# Substitutions in a minibinder against an Nlp family regulator

An arginine in a loop, just before a proline, is the landmark of this site on an Nlp family transcriptional regulator from Hyphomicrobiales. Its side chain offers a long stem to pack against and a positively charged tip.

Target sequence: MHEADILAAVRKSDFRFLPAIAQRYGVTDVALRASFKRPQLRAEKAISKALKIPLHILWPERWSPTGERLVRRGRTAKRAA

Starting minibinder, 76 residues: SEEEFLRSQIAKALSPIFEKYDLYDEIDEAIFEFKEKFVAKALKKTKFTKNELARMVDEVAQKLVDEWEAEVEAAQ

Predicted complex (target, then binder):
Amino acid sequence: MHEADILAAVRKSDFRFLPAIAQRYGVTDVALRASFKRPQLRAEKAISKALKIPLHILWPERWSPTGERLVRRGRTAKRAA
Amino acid sequence: SEEEFLRSQIAKALSPIFEKYDLYDEIDEAIFEFKEKFVAKALKKTKFTKNELARMVDEVAQKLVDEWEAEVEAAQ
Repeated sequence: MHEADILAAVRKSDFRFLPAIAQRYGVTDVALRASFKRPQLRAEKAISKALKIPLHILWPERWSPTGERLVRRGRTAKRAA
Repeated sequence: SEEEFLRSQIAKALSPIFEKYDLYDEIDEAIFEFKEKFVAKALKKTKFTKNELARMVDEVAQKLVDEWEAEVEAAQ
């Protein structure tokens, strides 16, 4: 989903604003905003839970329909088969 | 100051995590586990609120993550 569409979904949700999601799930609004620009594991999960939208719908380039994380950041990435 | 001391302790505690794990998702999980323990402990010992302590950890952690990402990119 586009960042603008995700933010619109937040405004329509019970939370209304990112800081409310941050408080509920123990992340910061800094991390939530960063998730729109780059992979942020815990922030992505928090948004998915808050909006009740699957991770692969929010970020199809980051998550498979079966819930596998498609992006790997690191020095020596190993994929689970 | 007390805040500066806490931020220094956080940086010292987090730095080994970046040596132990190769993948960001592992590092992020370890940082989260540290944050929960640190905040719970520091609430009992300091004047800071839960939100202030969580912000200290996240700010220090993000600085270290930025440095780690630059290191990873430079090695490619």

All structures and outcomes here are computed predictions, not measurements. Each trial makes one substitution in the incumbent, the best binder so far, and is compared with it. Residues belong to the binder unless marked as the target's.

## Trial 1: Asp22 to Gly

Problem: Does Asp22 to Gly make a better or a worse predicted binder?

Solution: A worse one, so the starting design stays. Neither version can be placed reliably on the target, leaving no contacts to explain this loop substitution.

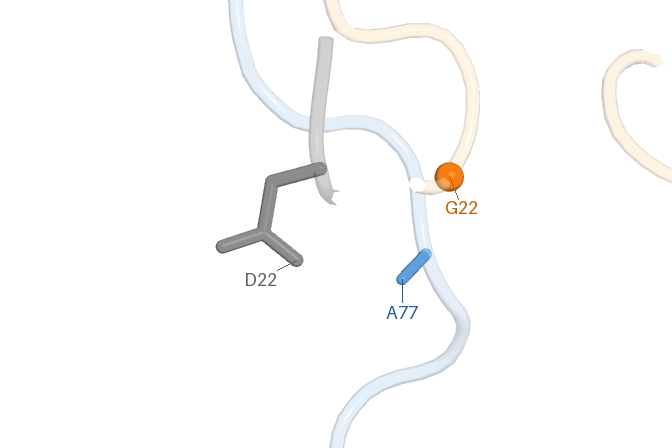
Asp22 to Gly near target Ala77, with the old binder laid onto the new pose (old side chain gray, new residue orange, target blue). Only one of the repeated predictions is pictured each time, with dashes for its possible hydrogen bonds; a bond that most other predictions lack is treated as absent in the text.

## Trial 2: Phe32 to Asp

Problem: Would Phe32 to Asp be expected to worsen binding or improve it?

Solution: Improve it greatly, and the variant becomes the incumbent. The binder now takes a credible pose, although Asp32, in helix 2, has no consistent partner. Negative charge may suit this arginine-rich site, but no direct contact accounts for the gain.

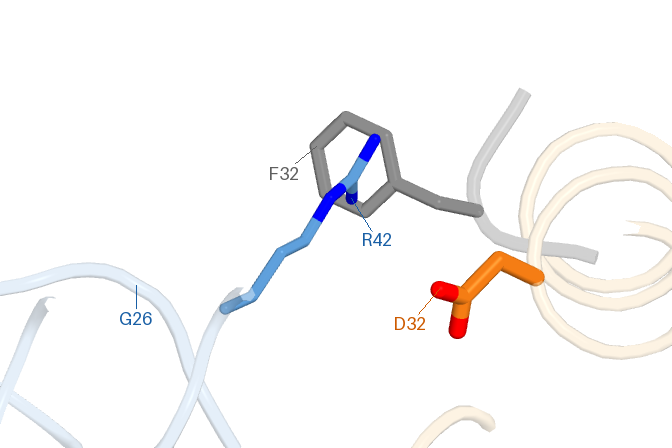
Phe32 to Asp, with target Gly26 and Arg42.

## Trial 3: Leu23 to Ser

Problem: Where does Leu23 to Ser stand against the incumbent in predicted binding?

Solution: Far ahead, and it is carried forward. In this loop, leucine rests against target Thr76, whereas serine only grazes target Arg73. The Gln62 backbone gains a hydrogen bond to target Arg38. Meanwhile, Tyr24 loses hydrogen bonds to the target's Pro39 backbone and Gln40, and Glu69 loses its salt bridge to target Arg73. The benefit may lie in how the wider interface settles.

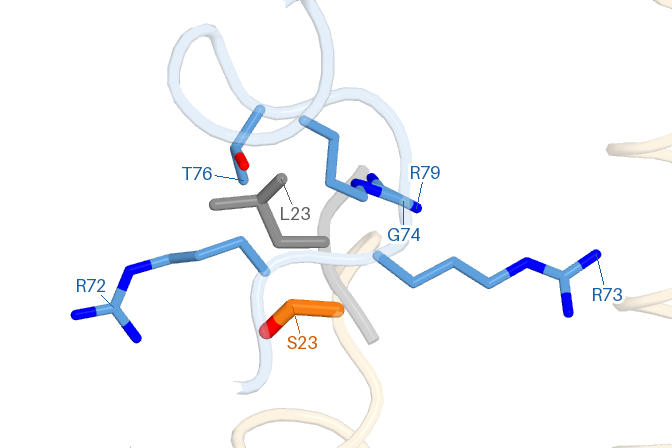
Leu23 to Ser, with target Arg73, Gly74 and Thr76.

## Trial 4: Trp68 to Glu

Problem: How is modelled binding affected by Trp68 to Glu?

Solution: Negatively, so Trp68 stays. The tryptophan, in helix 3, just brushes target Gly74, while glutamate forms a salt bridge with target Arg75. The binder shifts, gaining hydrogen bonds to target Arg75 and Thr76. However, Gln62 loses its packing on target Ala34 and its backbone bond to target Arg38, and Asp66 loses its salt bridge to that arginine. The lost contacts appear to be worth more than the new ones.

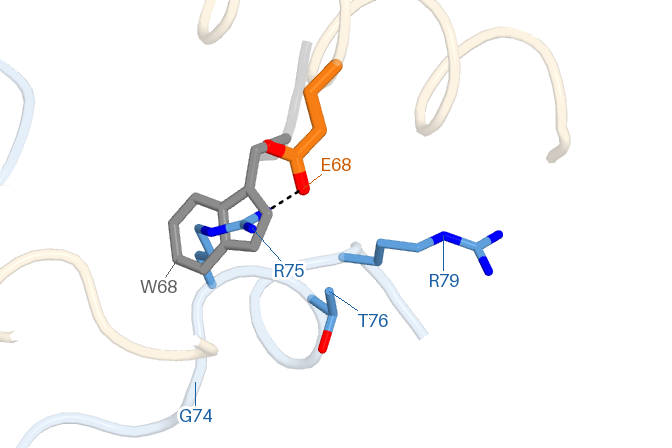
Trp68 to Glu, with target Gly74, Arg75 and Thr76.

## Trial 5: Arg55 to Asp

Problem: True or false: Arg55 to Asp is predicted to favor binding?

Solution: False; it ranks far worse and is dropped. Arg55, in helix 3, lies against target Thr28 and makes a salt bridge with target Asp29, despite the like charge of target Arg33 nearby. With aspartate, no dependable pose emerges. Losing that pairing and facing one acid toward another could both contribute.

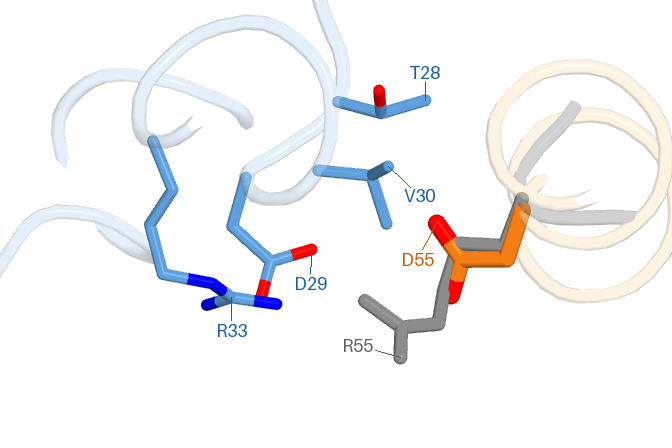
Arg55 to Asp, laid onto the earlier pose, with target Thr28, Asp29 and Arg33.

## Trial 6: Leu43 to Ser

Problem: Does Leu43 to Ser render the binder less effective in the predictions?

Solution: No, more effective, and this is the new incumbent. Neither residue at this helix 2 position keeps in touch with the target, and the Gln62 backbone loses its hydrogen bond to target Arg38. The contacts do not explain the improvement.

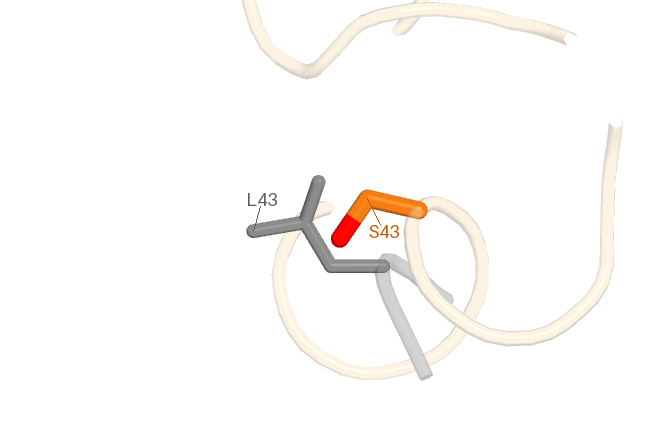
Leu43 to Ser, with no target residue close enough to draw.

## Trial 7: Arg55 to Ser

Problem: Is the predicted binder better or worse after Arg55 to Ser?

Solution: Worse, so arginine remains. It packs against target Thr28 and Val30 and pairs with target Asp29. Short, neutral serine only skims the first two and makes no salt bridge, which probably accounts for the decline.

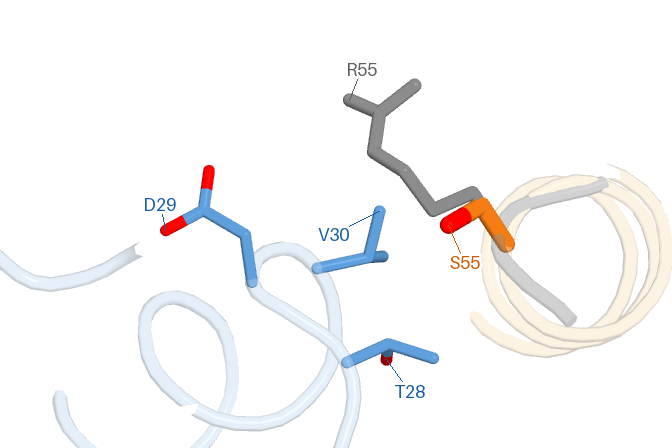
Arg55 to Ser, with target Thr28, Asp29 and Val30.

## Trial 8: Asp25 to Gln

Problem: Would Asp25 to Gln weaken or strengthen computed binding?

Solution: Weaken it greatly, and Asp25 is retained. This helix 2 aspartate forms a salt bridge with target Arg69. Glutamine instead leans on target Pro39 and Val71, the pose moves, and Gln62 comes away from target Ala34. The new packing seems a poor exchange for the charge pair.

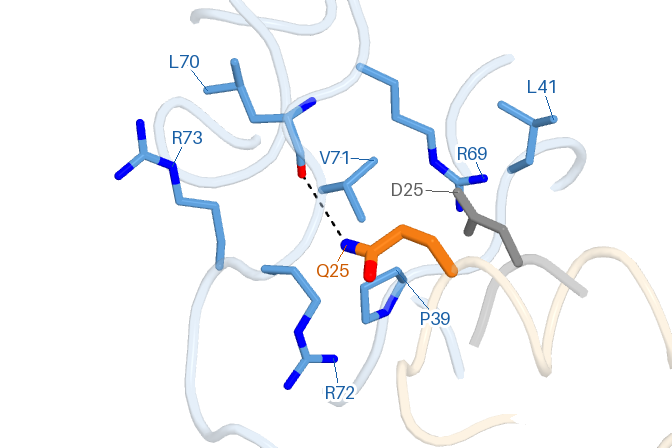
Asp25 to Gln, with target Pro39, Leu41, Arg69 and Val71.

## Trial 9: Asp32 to Phe

Problem: Where do the predictions place Asp32 to Phe relative to the incumbent?

Solution: About level, so Asp32 stays. Aspartate now packs against target Arg42 and forms a salt bridge with it. Phenylalanine keeps the packing, while Glu29 takes up a salt bridge to that arginine and Asp28 hydrogen-bonds to its backbone. These neighbours may compensate. The same choice matters greatly in trial 2, so its effect seems to depend on the rest of the binder.

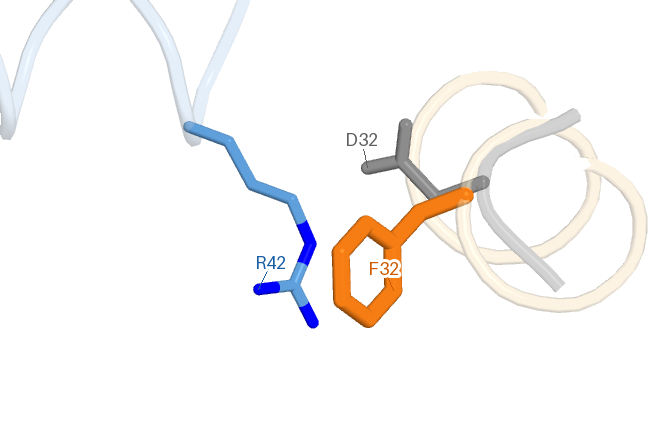
Asp32 to Phe, with target Arg42.

## Trial 10: Arg55 to Lys

Problem: What does Arg55 to Lys do to predicted binding?

Solution: It harms it severely and is set aside. Lysine keeps the positive charge, yet the binder has no reliable placement. Charge alone thus seems insufficient: arginine's longer reach and flat guanidinium group may be what lets it engage target Thr28, Asp29 and Val30 together.

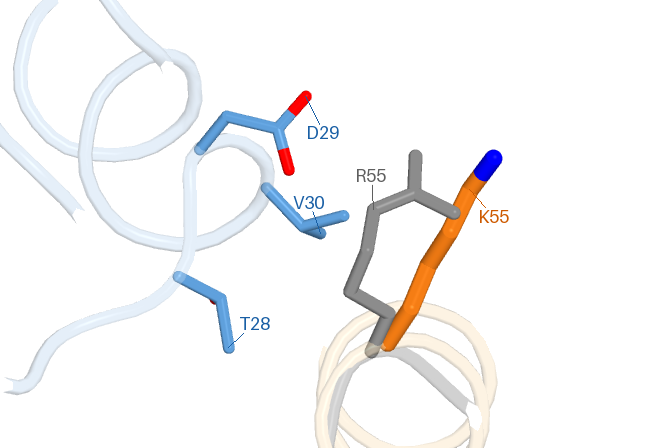
Arg55 to Lys, laid onto the earlier pose, with target Thr28, Asp29 and Val30.

## Trial 11: Leu14 to Val

Problem: True or false: Leu14 to Val would favor modelled binding?

Solution: False; it is about the same, and the incumbent stands. Neither side chain in helix 1 makes lasting contact with the target. The Gln62 backbone regains its hydrogen bond to target Arg38, without evident benefit.

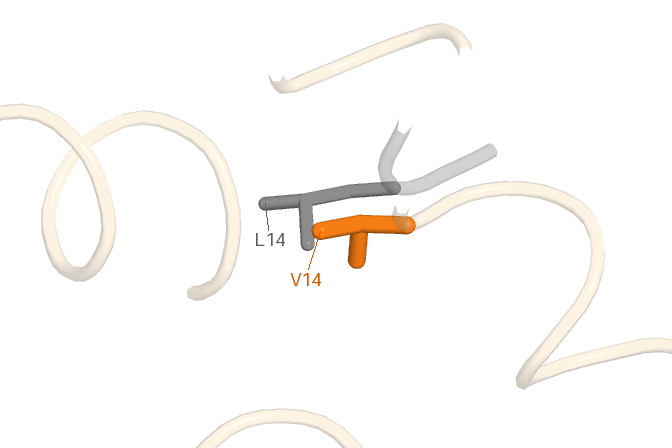
Leu14 to Val, with no target residue near enough to show.

## Trial 12: Tyr24 to Asp

Problem: Is Tyr24 to Asp expected to make the binder less effective?

Solution: Yes, far less, so Tyr24 stays. This helix 2 tyrosine nestles against target Arg38, Pro39, Val71 and Arg73, and hydrogen-bonds to the last. Aspartate leaves the pose uncertain, suggesting that an acid cannot replace those contacts even among arginines.

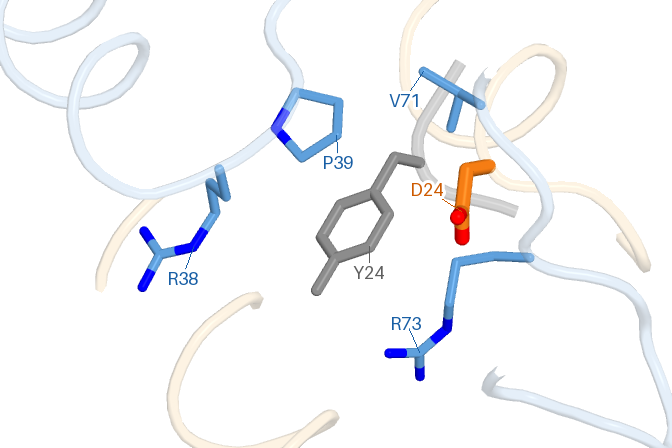
Tyr24 to Asp, laid onto the earlier pose, with target Arg38, Pro39, Val71 and Arg73.

## Trial 13: Tyr24 to Glu

Problem: Does Tyr24 to Glu give a better or a worse modelled binder?

Solution: A far worse one, which is discarded. Glutamate reaches farther than aspartate, but again no trustworthy pose appears. Extra length apparently cannot stand in for tyrosine's broad ring and hydroxyl.

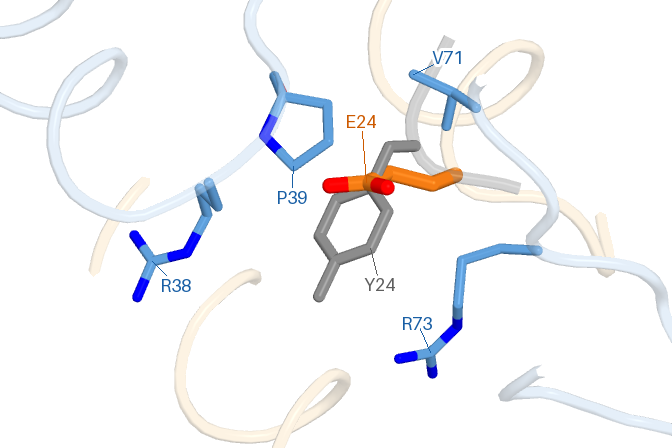
Tyr24 to Glu, laid onto the earlier pose, with target Arg38, Pro39, Val71 and Arg73.

## Trial 14: Tyr24 to Phe

Problem: Would Tyr24 to Phe make predicted binding worse or better?

Solution: Far worse, and tyrosine is kept. Phenylalanine preserves the ring and lacks only the hydroxyl, yet the binder's placement becomes doubtful. This points to a role for the hydroxyl, possibly through the hydrogen bond to target Arg73.

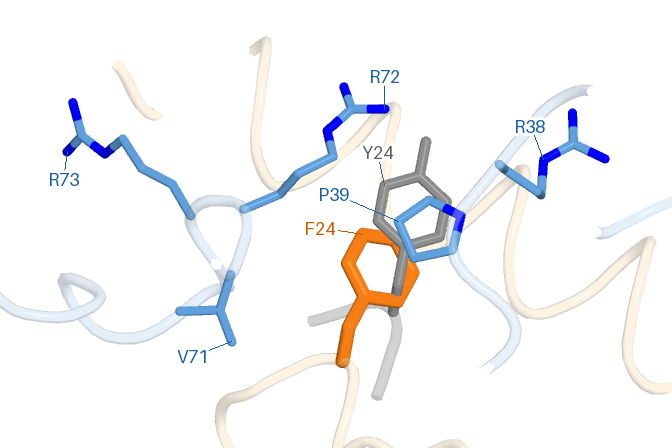
Tyr24 to Phe, with target Arg38, Pro39, Val71 and Arg73.

## Trial 15: Arg55 to His

Problem: Where does Arg55 to His rank in computed binding?

Solution: Behind the incumbent, which stays. Histidine hydrogen-bonds to target Asp29 but lacks arginine's salt bridge and its packing on target Thr28 and Val30, so it seems only a partial substitute. The contacts leave open why histidine and serine cost less than lysine.

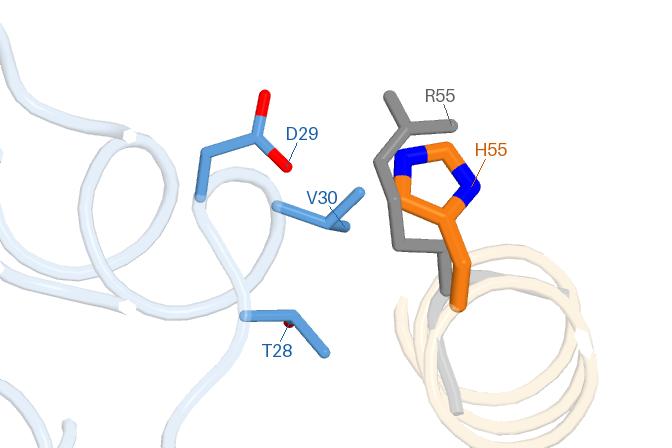
Arg55 to His, with target Thr28, Asp29 and Val30.

## Trial 16: Asp22 to Phe

Problem: How does predicted binding respond to Asp22 to Phe?

Solution: It falls sharply, so Asp22 remains. The loop aspartate lightly touches target Arg73 through Thr76, plus target Lys78. Phenylalanine lies against target Arg79 instead, and Gln62 loses its packing on target Ala34. Since glycine also fares worse, a small acidic side chain may suit this basic stretch.

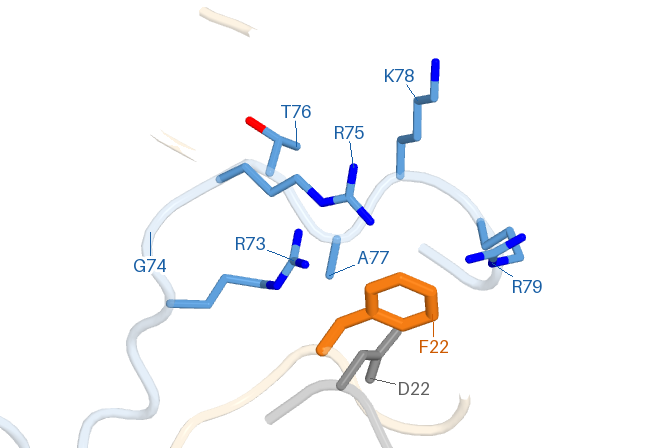
Asp22 to Phe, with target Arg73 through Arg79.

## Trial 17: Glu73 to Asp

Problem: True or false: Glu73 to Asp is expected to help binding?

Solution: False; the prediction is essentially unchanged, and Glu73 stays. Neither acid at this helix 3 position has a steady partner on the target, so shortening it presumably disturbs little.

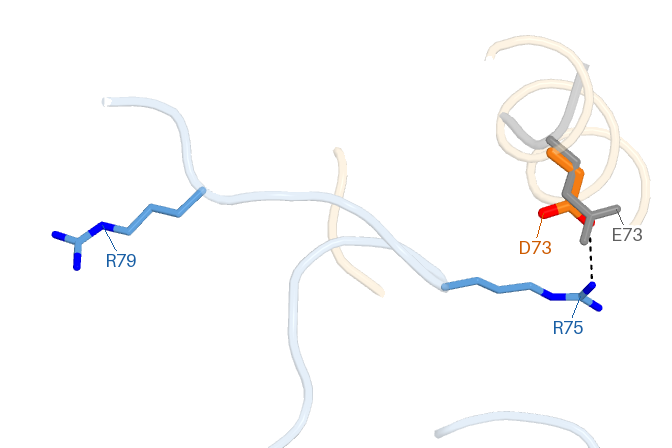
Glu73 to Asp, with target Arg75 and Arg79.

## Trial 18: Val65 to Leu

Problem: Does Val65 to Leu leave the modelled binder less effective?

Solution: No, more effective, and it becomes the incumbent. Both side chains pack from helix 3 against target Arg38, but the longer leucine may fit its stem better. The Gln62 backbone recovers its hydrogen bond to that arginine, while Asp28 gains packing on target Leu41 and a hydrogen bond to the backbone of target Arg42.

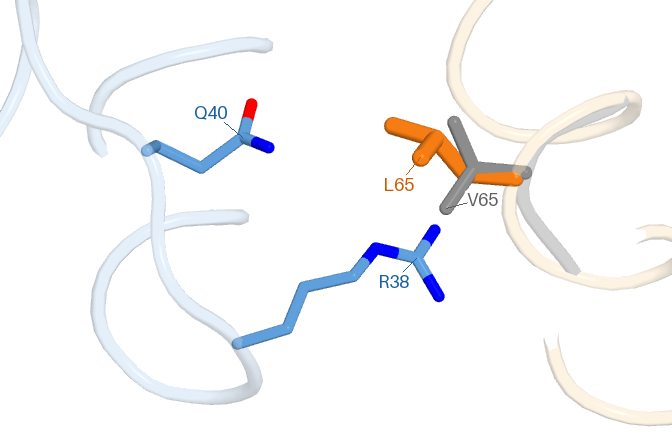
Val65 to Leu, with target Arg38 and Gln40.

## Trial 19: Glu59 to Ala

Problem: Does Glu59 to Ala yield a better or a worse predicted binder?

Solution: Neither; it stays comparable, and Glu59 is kept. The glutamate, in helix 3, rests on target Val30, which alanine scarcely reaches. The Gln62 backbone bond to target Arg38 also goes, so neither contact appears decisive.

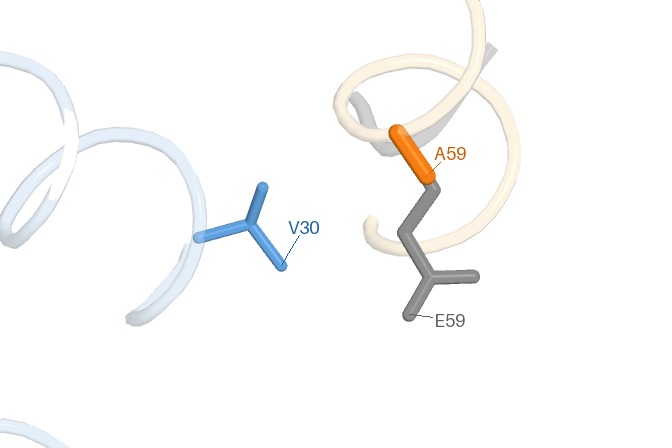
Glu59 to Ala, with target Val30.

## The overall best: Leu23 to Ser, Phe32 to Asp, Leu43 to Ser and Val65 to Leu

The design from trial 18 carries these four substitutions. Its predicted binding is far better than that of the start, and its interface is modelled with confidence.

Final sequence: SEEEFLRSQIAKALSPIFEKYDSYDEIDEAIDEFKEKFVAKASKKTKFTKNELARMVDEVAQKLLDEWEAEVEAAQ

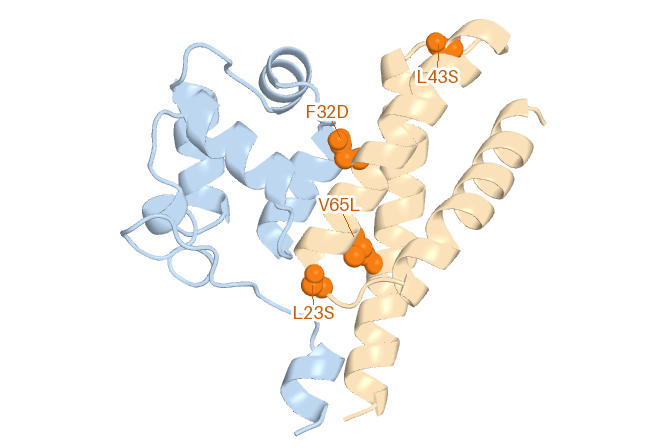
The whole final complex, with the target pale blue, the binder pale orange and the side chains that differ from the start as orange spheres.

## What does this target want from a binder?

The predictions favor an interface carried by helices 2 and 3, with the clearest preferences at three positions. Position 24 calls for tyrosine against target Arg38, Pro39 and Val71. Even phenylalanine is a poor replacement, although the hydrogen bond to target Arg73 is absent from the final model. Position 25 favors aspartate paired with target Arg69, and position 55 favors arginine spanning target Thr28, Asp29 and Val30.

Around target Arg38, leucine is preferred to valine at position 65. Gln62 adds hydrogen bonds there, and Asp66 and Glu69 add salt bridges. Elsewhere, Asp58 hydrogen-bonds to target Thr28 and Asp28 to the backbone of target Arg42, though no trial tests these five polar residues directly. Asp32 pairs with target Arg42 but proves replaceable in a later background. Serine is favored over leucine at positions 23 and 43 despite little or no contact, while positions 14, 59 and 73 tolerate the substitutions tried.

The predictions argue against replacing Tyr24 or Arg55, even with close relatives, against neutralizing Asp25, and against glycine or phenylalanine at position 22. They also disfavor gaining a salt bridge to target Arg75 at the expense of the contacts around target Arg38.